# Fitting a helical minibinder to a YceI-like protein

A glycine, flanked by leucine and valine, leaves its backbone open to hydrogen bonding in a greasy loop of the target, a lipid/polyisoprenoid-binding YceI-like domain-containing protein from Adhaeribacter. Two arginines stand on a strand nearby. A 72-residue minibinder meets this site with two helices.

Target sequence: MNRTVFVFFIGVFLAFSGCKQIDKLLTFNINRSQTITVPKEAVIPNLGVLGPPVVISADTKEEFRRQNTAAELVKDVVVTKIVMNVESPANEDFGFLKEVELLLAADNLPEVSIAYLKNIPADAGKTLELTSNNVKLDKYIKAPSITLRTRGTADEVVLNDVTVKVDITFRVTADPL

Starting binder: SKRLEALKTQYADLDEMEKSQQKGLDELLEEGGDEDDEEYVNLNNSIQEKKAFKIQTQQAIDLLEAAEKASQ

Predicted structure:
Amino acid sequence: MNRTVFVFFIGVFLAFSGCKQIDKLLTFNINRSQTITVPKEAVIPNLGVLGPPVVISADTKEEFRRQNTAAELVKDVVVTKIVMNVESPANEDFGFLKEVELLLAADNLPEVSIAYLKNIPADAGKTLELTSNNVKLDKYIKAPSITLRTRGTADEVVLNDVTVKVDITFRVTADPL
Amino acid sequence: SKRLEALKTQYADLDEMEKSQQKGLDELLEEGGDEDDEEYVNLNNSIQEKKAFKIQTQQAIDLLEAAEKASQ
């Protein structure tokens, strides 16, 4: 074989090898849970009620490592599932709310609304599944901690402080290491 | 009263959140952001919601303070 044919064949092979490489995105879930206690005095019928802030550790380094990725390789994060459960008092349910909204913040990042539910019926039970706003949350999940709040409008008073457990599923899309 | 304290705490929290969001809005523009960007629009809408909640909360404070004074 002459040297000219060999050089041309190698160049073509390298180009085809680049085209055969398939980059796959990883998709996985990160689950976080926290409780929020709303004082009974903050629940005033027909008024906007802002729940107290609670900190959720967004320490996701281990989840990223297990999924063979890293924070800098994250392309997209959205909330895909949000469930609220009344933990106390035993005789309370979500019938006292007309609507609810879930708010997320982190240091040096503004608060965003990540989920909501409107037109909550008076006979609602102890569990609500909220509708995701599908907000892009990649900056927030990378922060060392995130702050969670509830906001709502009540249509009844409550006799006791209400403790609610919030379960959040984040779907992460990332490049592999 | 405990209810009045809760309302004043809510107002203070809304005010702090609004100020933090306004700082974030200003930083988006400093980084070359556009007022038509979805991130800017969503943040600005949230700021307006905080302003509306502050007004609603202040009105409730004023009413409750008046009611408590009238009962003295």

All structures and binding effects described here are computed, not measured. Each mutant is built on the running best, initially the starting binder, and compared with it.

## Mutant 1

Problem: What do L14F in helix 1 and E39Q and A60K in helix 2 do together?

Solution: Predicted binding is reduced. In the running best, binder Leu14 and Ala60 rest against target Leu50 and Leu47, respectively, while binder Glu39 has no lasting partner. The mutant cannot be placed reliably. Extra bulk or charge beside those leucines may fit poorly, but no edit is isolated.

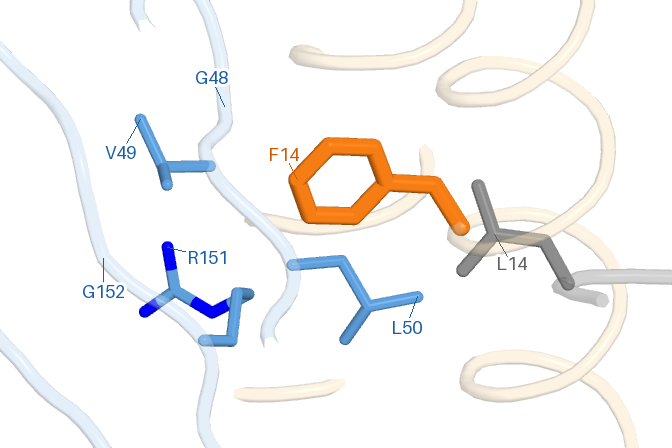
L14F is shown near target Leu50 and Arg151, with the old side chain gray, the new one orange and target residues blue. Each close-up shows one of several predicted models, with close polar atoms joined by dashes; some don't hold up in repeat predictions, and the text doesn't count them.

## Mutant 2

Problem: Does enlarging a helix 2 ring with F53W matter?

Solution: Predicted binding is essentially unchanged, and the edit is dropped. Either ring lies against target Gly48 and Arg151, so the larger one finds no new partner. Binder Gln56 and Ala60 lose their loop contacts at little apparent net cost.

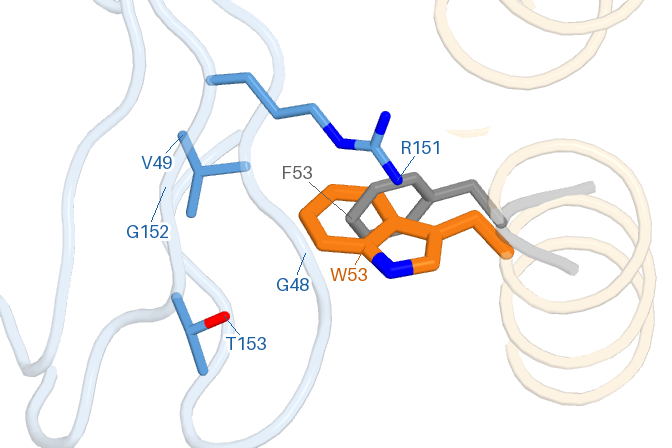
F53W is shown with target Gly48, Val49 and Arg151.

## Mutant 3

Problem: What follows from D13Y in helix 1?

Solution: The modelled interaction gets weaker. Binder Asp13 forms a salt bridge with target Arg149, and with tyrosine there is no dependable pose. A neutral ring probably cannot replace that charge pair.

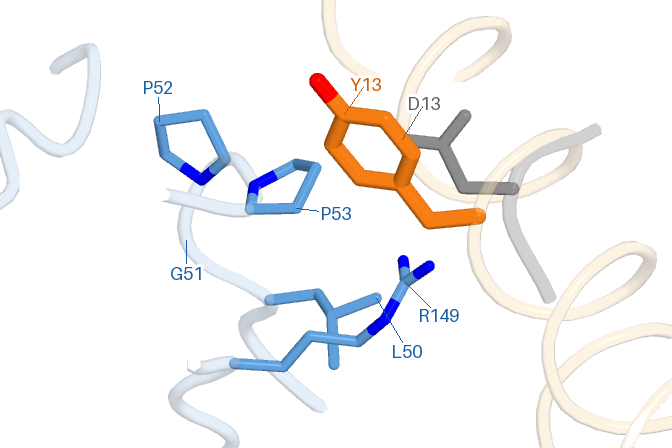
D13Y appears with target Leu50 and Arg149.

## Mutant 4

Problem: How does A6R, early in helix 1, fare?

Solution: Predicted affinity is far lower. The methyl group of binder Ala6 nestles against target Ala42. A long, charged arginine may crowd this spot, though the mutant's placement is too uncertain to tell.

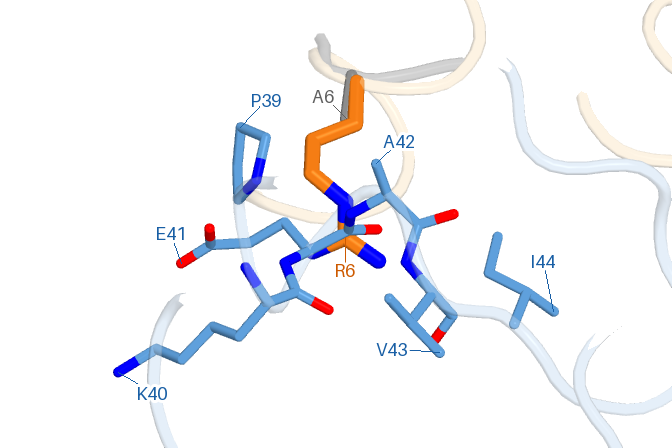
A6R is laid onto the earlier design's pose, near target Glu41 and Ala42.

## Mutant 5

Problem: What is the effect of combining Q10M, L43V and Q56M?

Solution: The mutant is expected to be a much weaker binder, with no settled pose. Binder Gln10 hydrogen-bonds to the backbone of target Gly48 and Leu50, and binder Gln56 to that of Gly48. Methionine cannot donate such bonds, and valine may not reach target Pro110 as binder Leu43 does. Any of these could contribute.

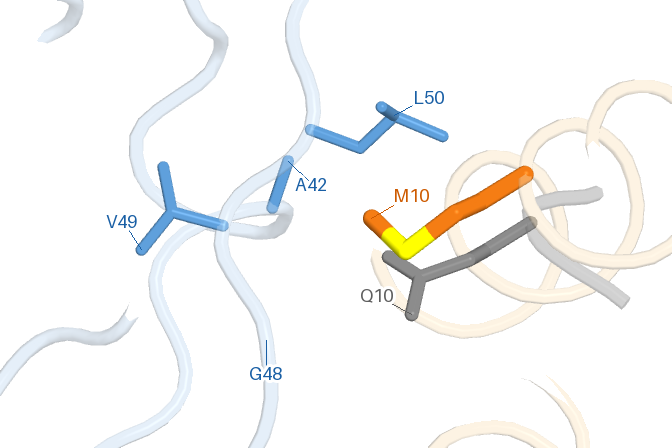
Q10M is shown with target Gly48, Val49 and Leu50.

## Mutant 6

Problem: What happens with D13S, Q21F and K50L?

Solution: Together they are predicted to impair binding severely, leaving no trustworthy pose. They remove the salt bridges from binder Asp13 to target Arg149 and from binder Lys50 to target Glu111, plus the hydrogen bond from binder Gln21 to the Glu111 backbone. The individual costs cannot be separated.

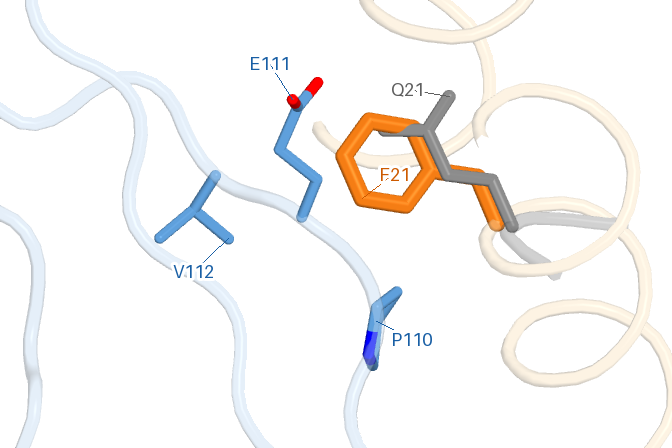
Q21F is overlaid on the earlier design's pose, beside target Pro110 and Glu111.

## Mutant 7

Problem: How do the hydrophobic replacements R3L, Q10F and Q56F perform?

Solution: The modelled interaction gets much weaker, and its geometry is uncertain. Binder Arg3 hydrogen-bonds to the backbone of target Glu41 and Val43, while both glutamines bond to the target's Gly48 loop. These greasy loops seem to need polar partners for their backbone.

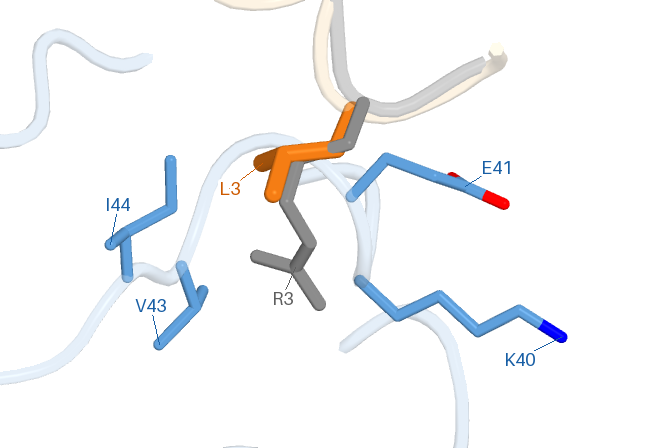
R3L is laid onto the earlier design's pose, with target Glu41, Val43 and Ile44.

## Mutant 8

Problem: Where do A6L, Q10V and Q56E lead?

Solution: Predicted binding is greatly reduced, and no convincing complex emerges. Leucine adds bulk beside target Ala42, while neither valine nor charged glutamate can donate the glutamines' hydrogen bonds to target Gly48. Each is a plausible cause.

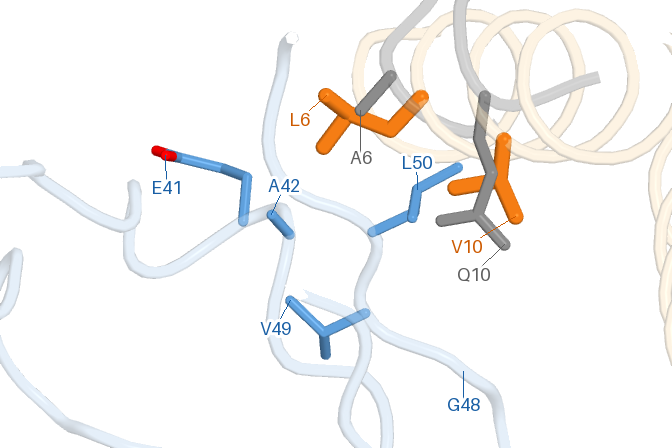
Q10V and A6L appear with target Ala42, Gly48 and Leu50.

## Mutant 9

Problem: What does the charge reversal K50E in helix 2 do?

Solution: Predicted affinity is higher, and this becomes the running best. Binder Lys50 pairs with target Glu111, whereas Glu50 pairs with target Arg151. One salt bridge replaces another, suggesting that an acid better suits the neighbourhood of the target's arginines.

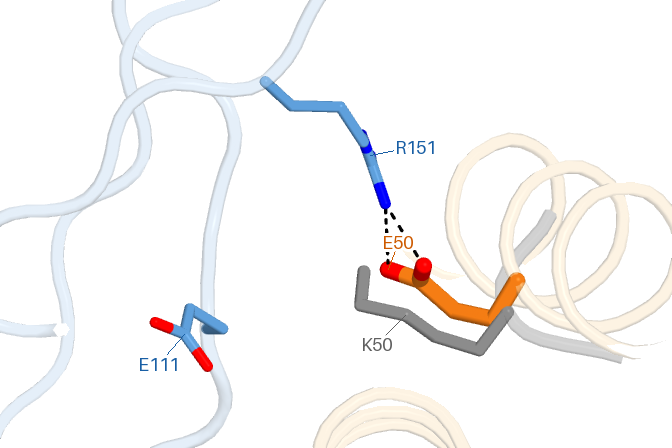
K50E is shown with target Glu111 and Arg151.

## Mutant 10

Problem: With K50E carried forward, what do L14V and E49L do?

Solution: Predicted binding is improved, and both edits are kept. Binder Glu49 bridges to target Arg151 but also sits near the like charge of target Glu101, whereas Leu49 has no steady partner. Binder Val14 only grazes target Leu50, and binder Phe53 gains contact with target Val49. Relief of charge repulsion is a possible explanation, untested alone.

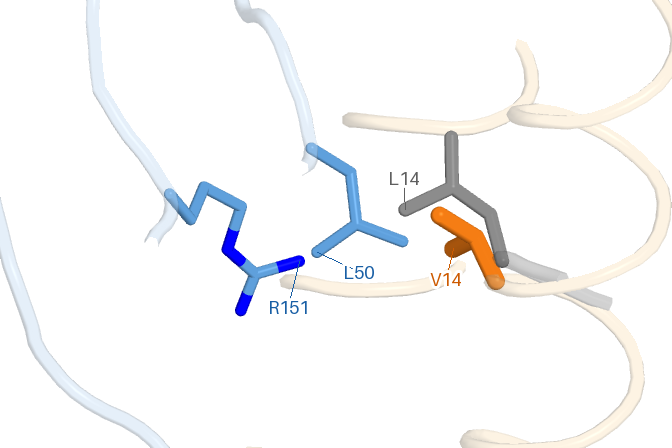
L14V appears with target Leu50 and Arg151.

## Mutant 11

Problem: What comes of S20D in helix 1 with L49Y and A52S in helix 2?

Solution: The modelled interaction gets stronger, and all three join the running best. Binder Tyr49 lies against target Arg151, a common aromatic–arginine pairing, as binder Phe53 leaves it. Binder Ser20's hydrogen bond to the target Leu109 backbone gives way to Asp20 brushing target Pro110, and binder Ser52 has no stable contact.

Elsewhere, binder Arg3, Ala6 and Met17 gain contacts while Gln56 loses its hold on the loop. The tyrosine may contribute, but cannot take sole credit.

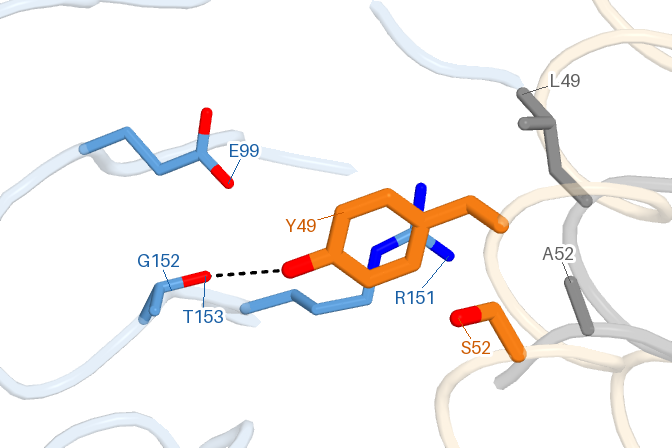
L49Y and A52S are shown with target Glu99, Arg151 and Thr153.

## Mutant 12

Problem: What if V14L alone restores the original leucine?

Solution: Predicted affinity is lower, so valine stays. Binder Leu14 meets target Leu50 more fully, and binder Gln21 gains target Pro110. However, binder Met17 loses target Arg149, and binder Asn42 loses its hydrogen bond to the target Ser113 backbone. Closer local packing may come at the expense of the fit elsewhere.

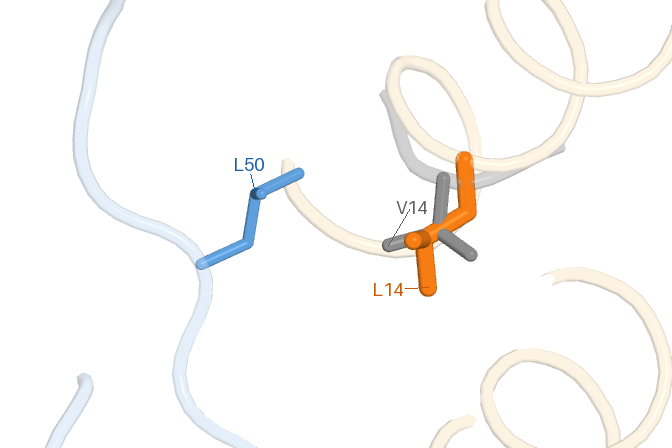
V14L appears beside target Leu50.

## Mutant 13

Problem: How do the helix 1 edits R3D and D13Q fare?

Solution: This is expected to be a far weaker binder, with no reliable placement. Aspartate cannot donate binder Arg3's backbone hydrogen bonds and may repel target Glu41. Glutamine lacks the charge that pairs binder Asp13 with target Arg149. Either loss could matter.

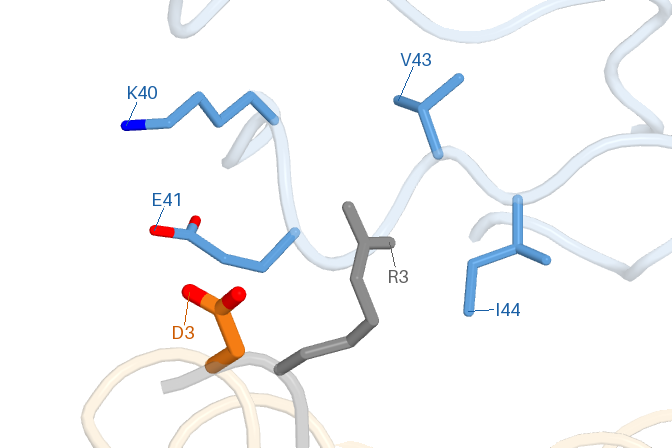
R3D is shown with target Glu41, Val43 and Ile44.

## Mutant 14

Problem: What results from Q21W, E50Q and A60G?

Solution: Predicted binding is sharply reduced, and the pose is unresolved. The edits remove binder Gln21's hydrogen bond to target Glu111 and binder Glu50's salt bridge to target Arg151. Binder Ala60 hardly reaches target Leu47, but glycine could loosen the helix. Their shares are unknown.

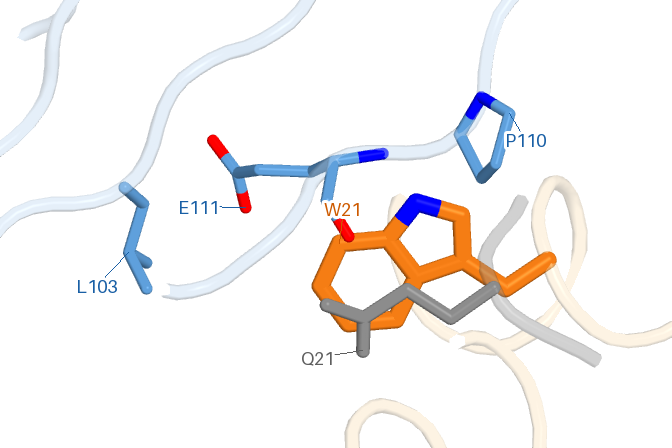
Q21W appears with target Leu103, Pro110 and Glu111.

## Mutant 15

Problem: What happens when A6N, V14L and F53N come together?

Solution: They are predicted to improve binding, giving a new running best. Binder Phe53 leans on target Gly48 and Val49, whereas Asn53 stays against Gly48 and hydrogen-bonds to its backbone. Binder Asn6 only skims target Pro39, Glu41 and Ala42. Binder Leu14 and Gln21 again meet target Leu50 and Pro110, while binder Arg3 loses its bond to target Val43.

Since V14L alone lowers predicted affinity, the gain presumably depends on one or both asparagines, perhaps through the new hydrogen bond.

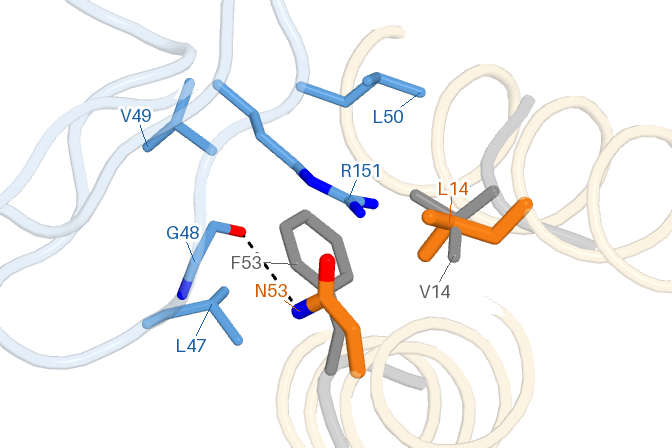
F53N and V14L are shown with target Gly48, Val49 and Leu50.

## Mutant 16

Problem: What does L43K in helix 2 do?

Solution: The modelled interaction gets far weaker, and the edit is discarded. Binder Leu43 covers the nonpolar ring of target Pro110. Lysine yields no credible pose, probably because it puts a charge into a hydrophobic contact.

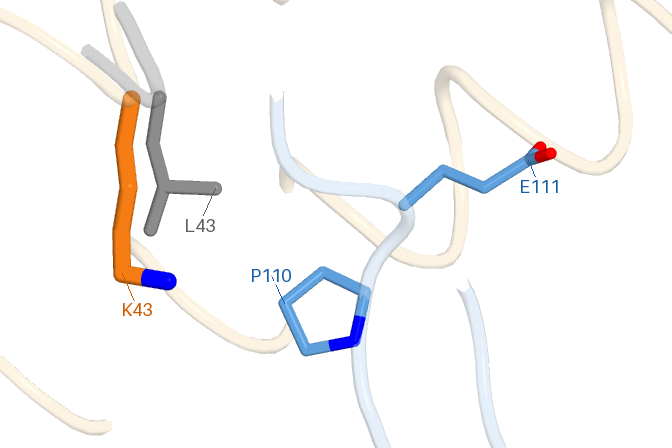
L43K is overlaid on the earlier design's pose, near target Pro110 and Glu111.

## What this target wants

The overall best is mutant 15, expected to be a much stronger binder than the start. It carries A6N, S20D, E49Y, K50E, A52S and F53N.

Final binder: SKRLENLKTQYADLDEMEKDQQKGLDELLEEGGDEDDEEYVNLNNSIQYEKSNKIQTQQAIDLLEAAEKASQ

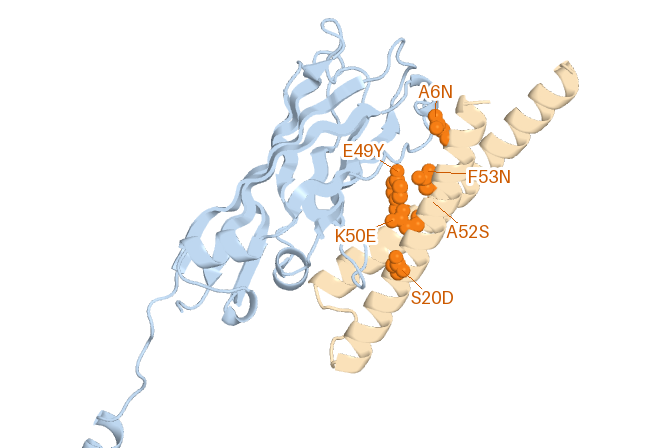
The final complex shows the target in pale blue and the binder in pale orange, with side chains that differ from the start as orange spheres.

The predictions favor hydrogen-bond donors facing the target's backbone: binder Arg3 to Glu41, Gln10 to Gly48 and Leu50, Gln21 to Glu111, Asn42 to Ser113, and Asn53 to Gly48. Support for these comes from modelled contacts and combined edits. Facing target Arg149 and Arg151, they favor acids at binder positions 13 and 50, with an uncharged tyrosine at 49.

Binder Leu7, Met17 and Leu43 supply hydrophobic contact with target Ile44, Leu50 and Pro110, respectively. Binder position 14 takes valine or leucine, and fuller packing there is not automatically better.

The predictions argue against arginine at binder position 6, tyrosine at 13, lysine at 43, and removing several polar anchors at once.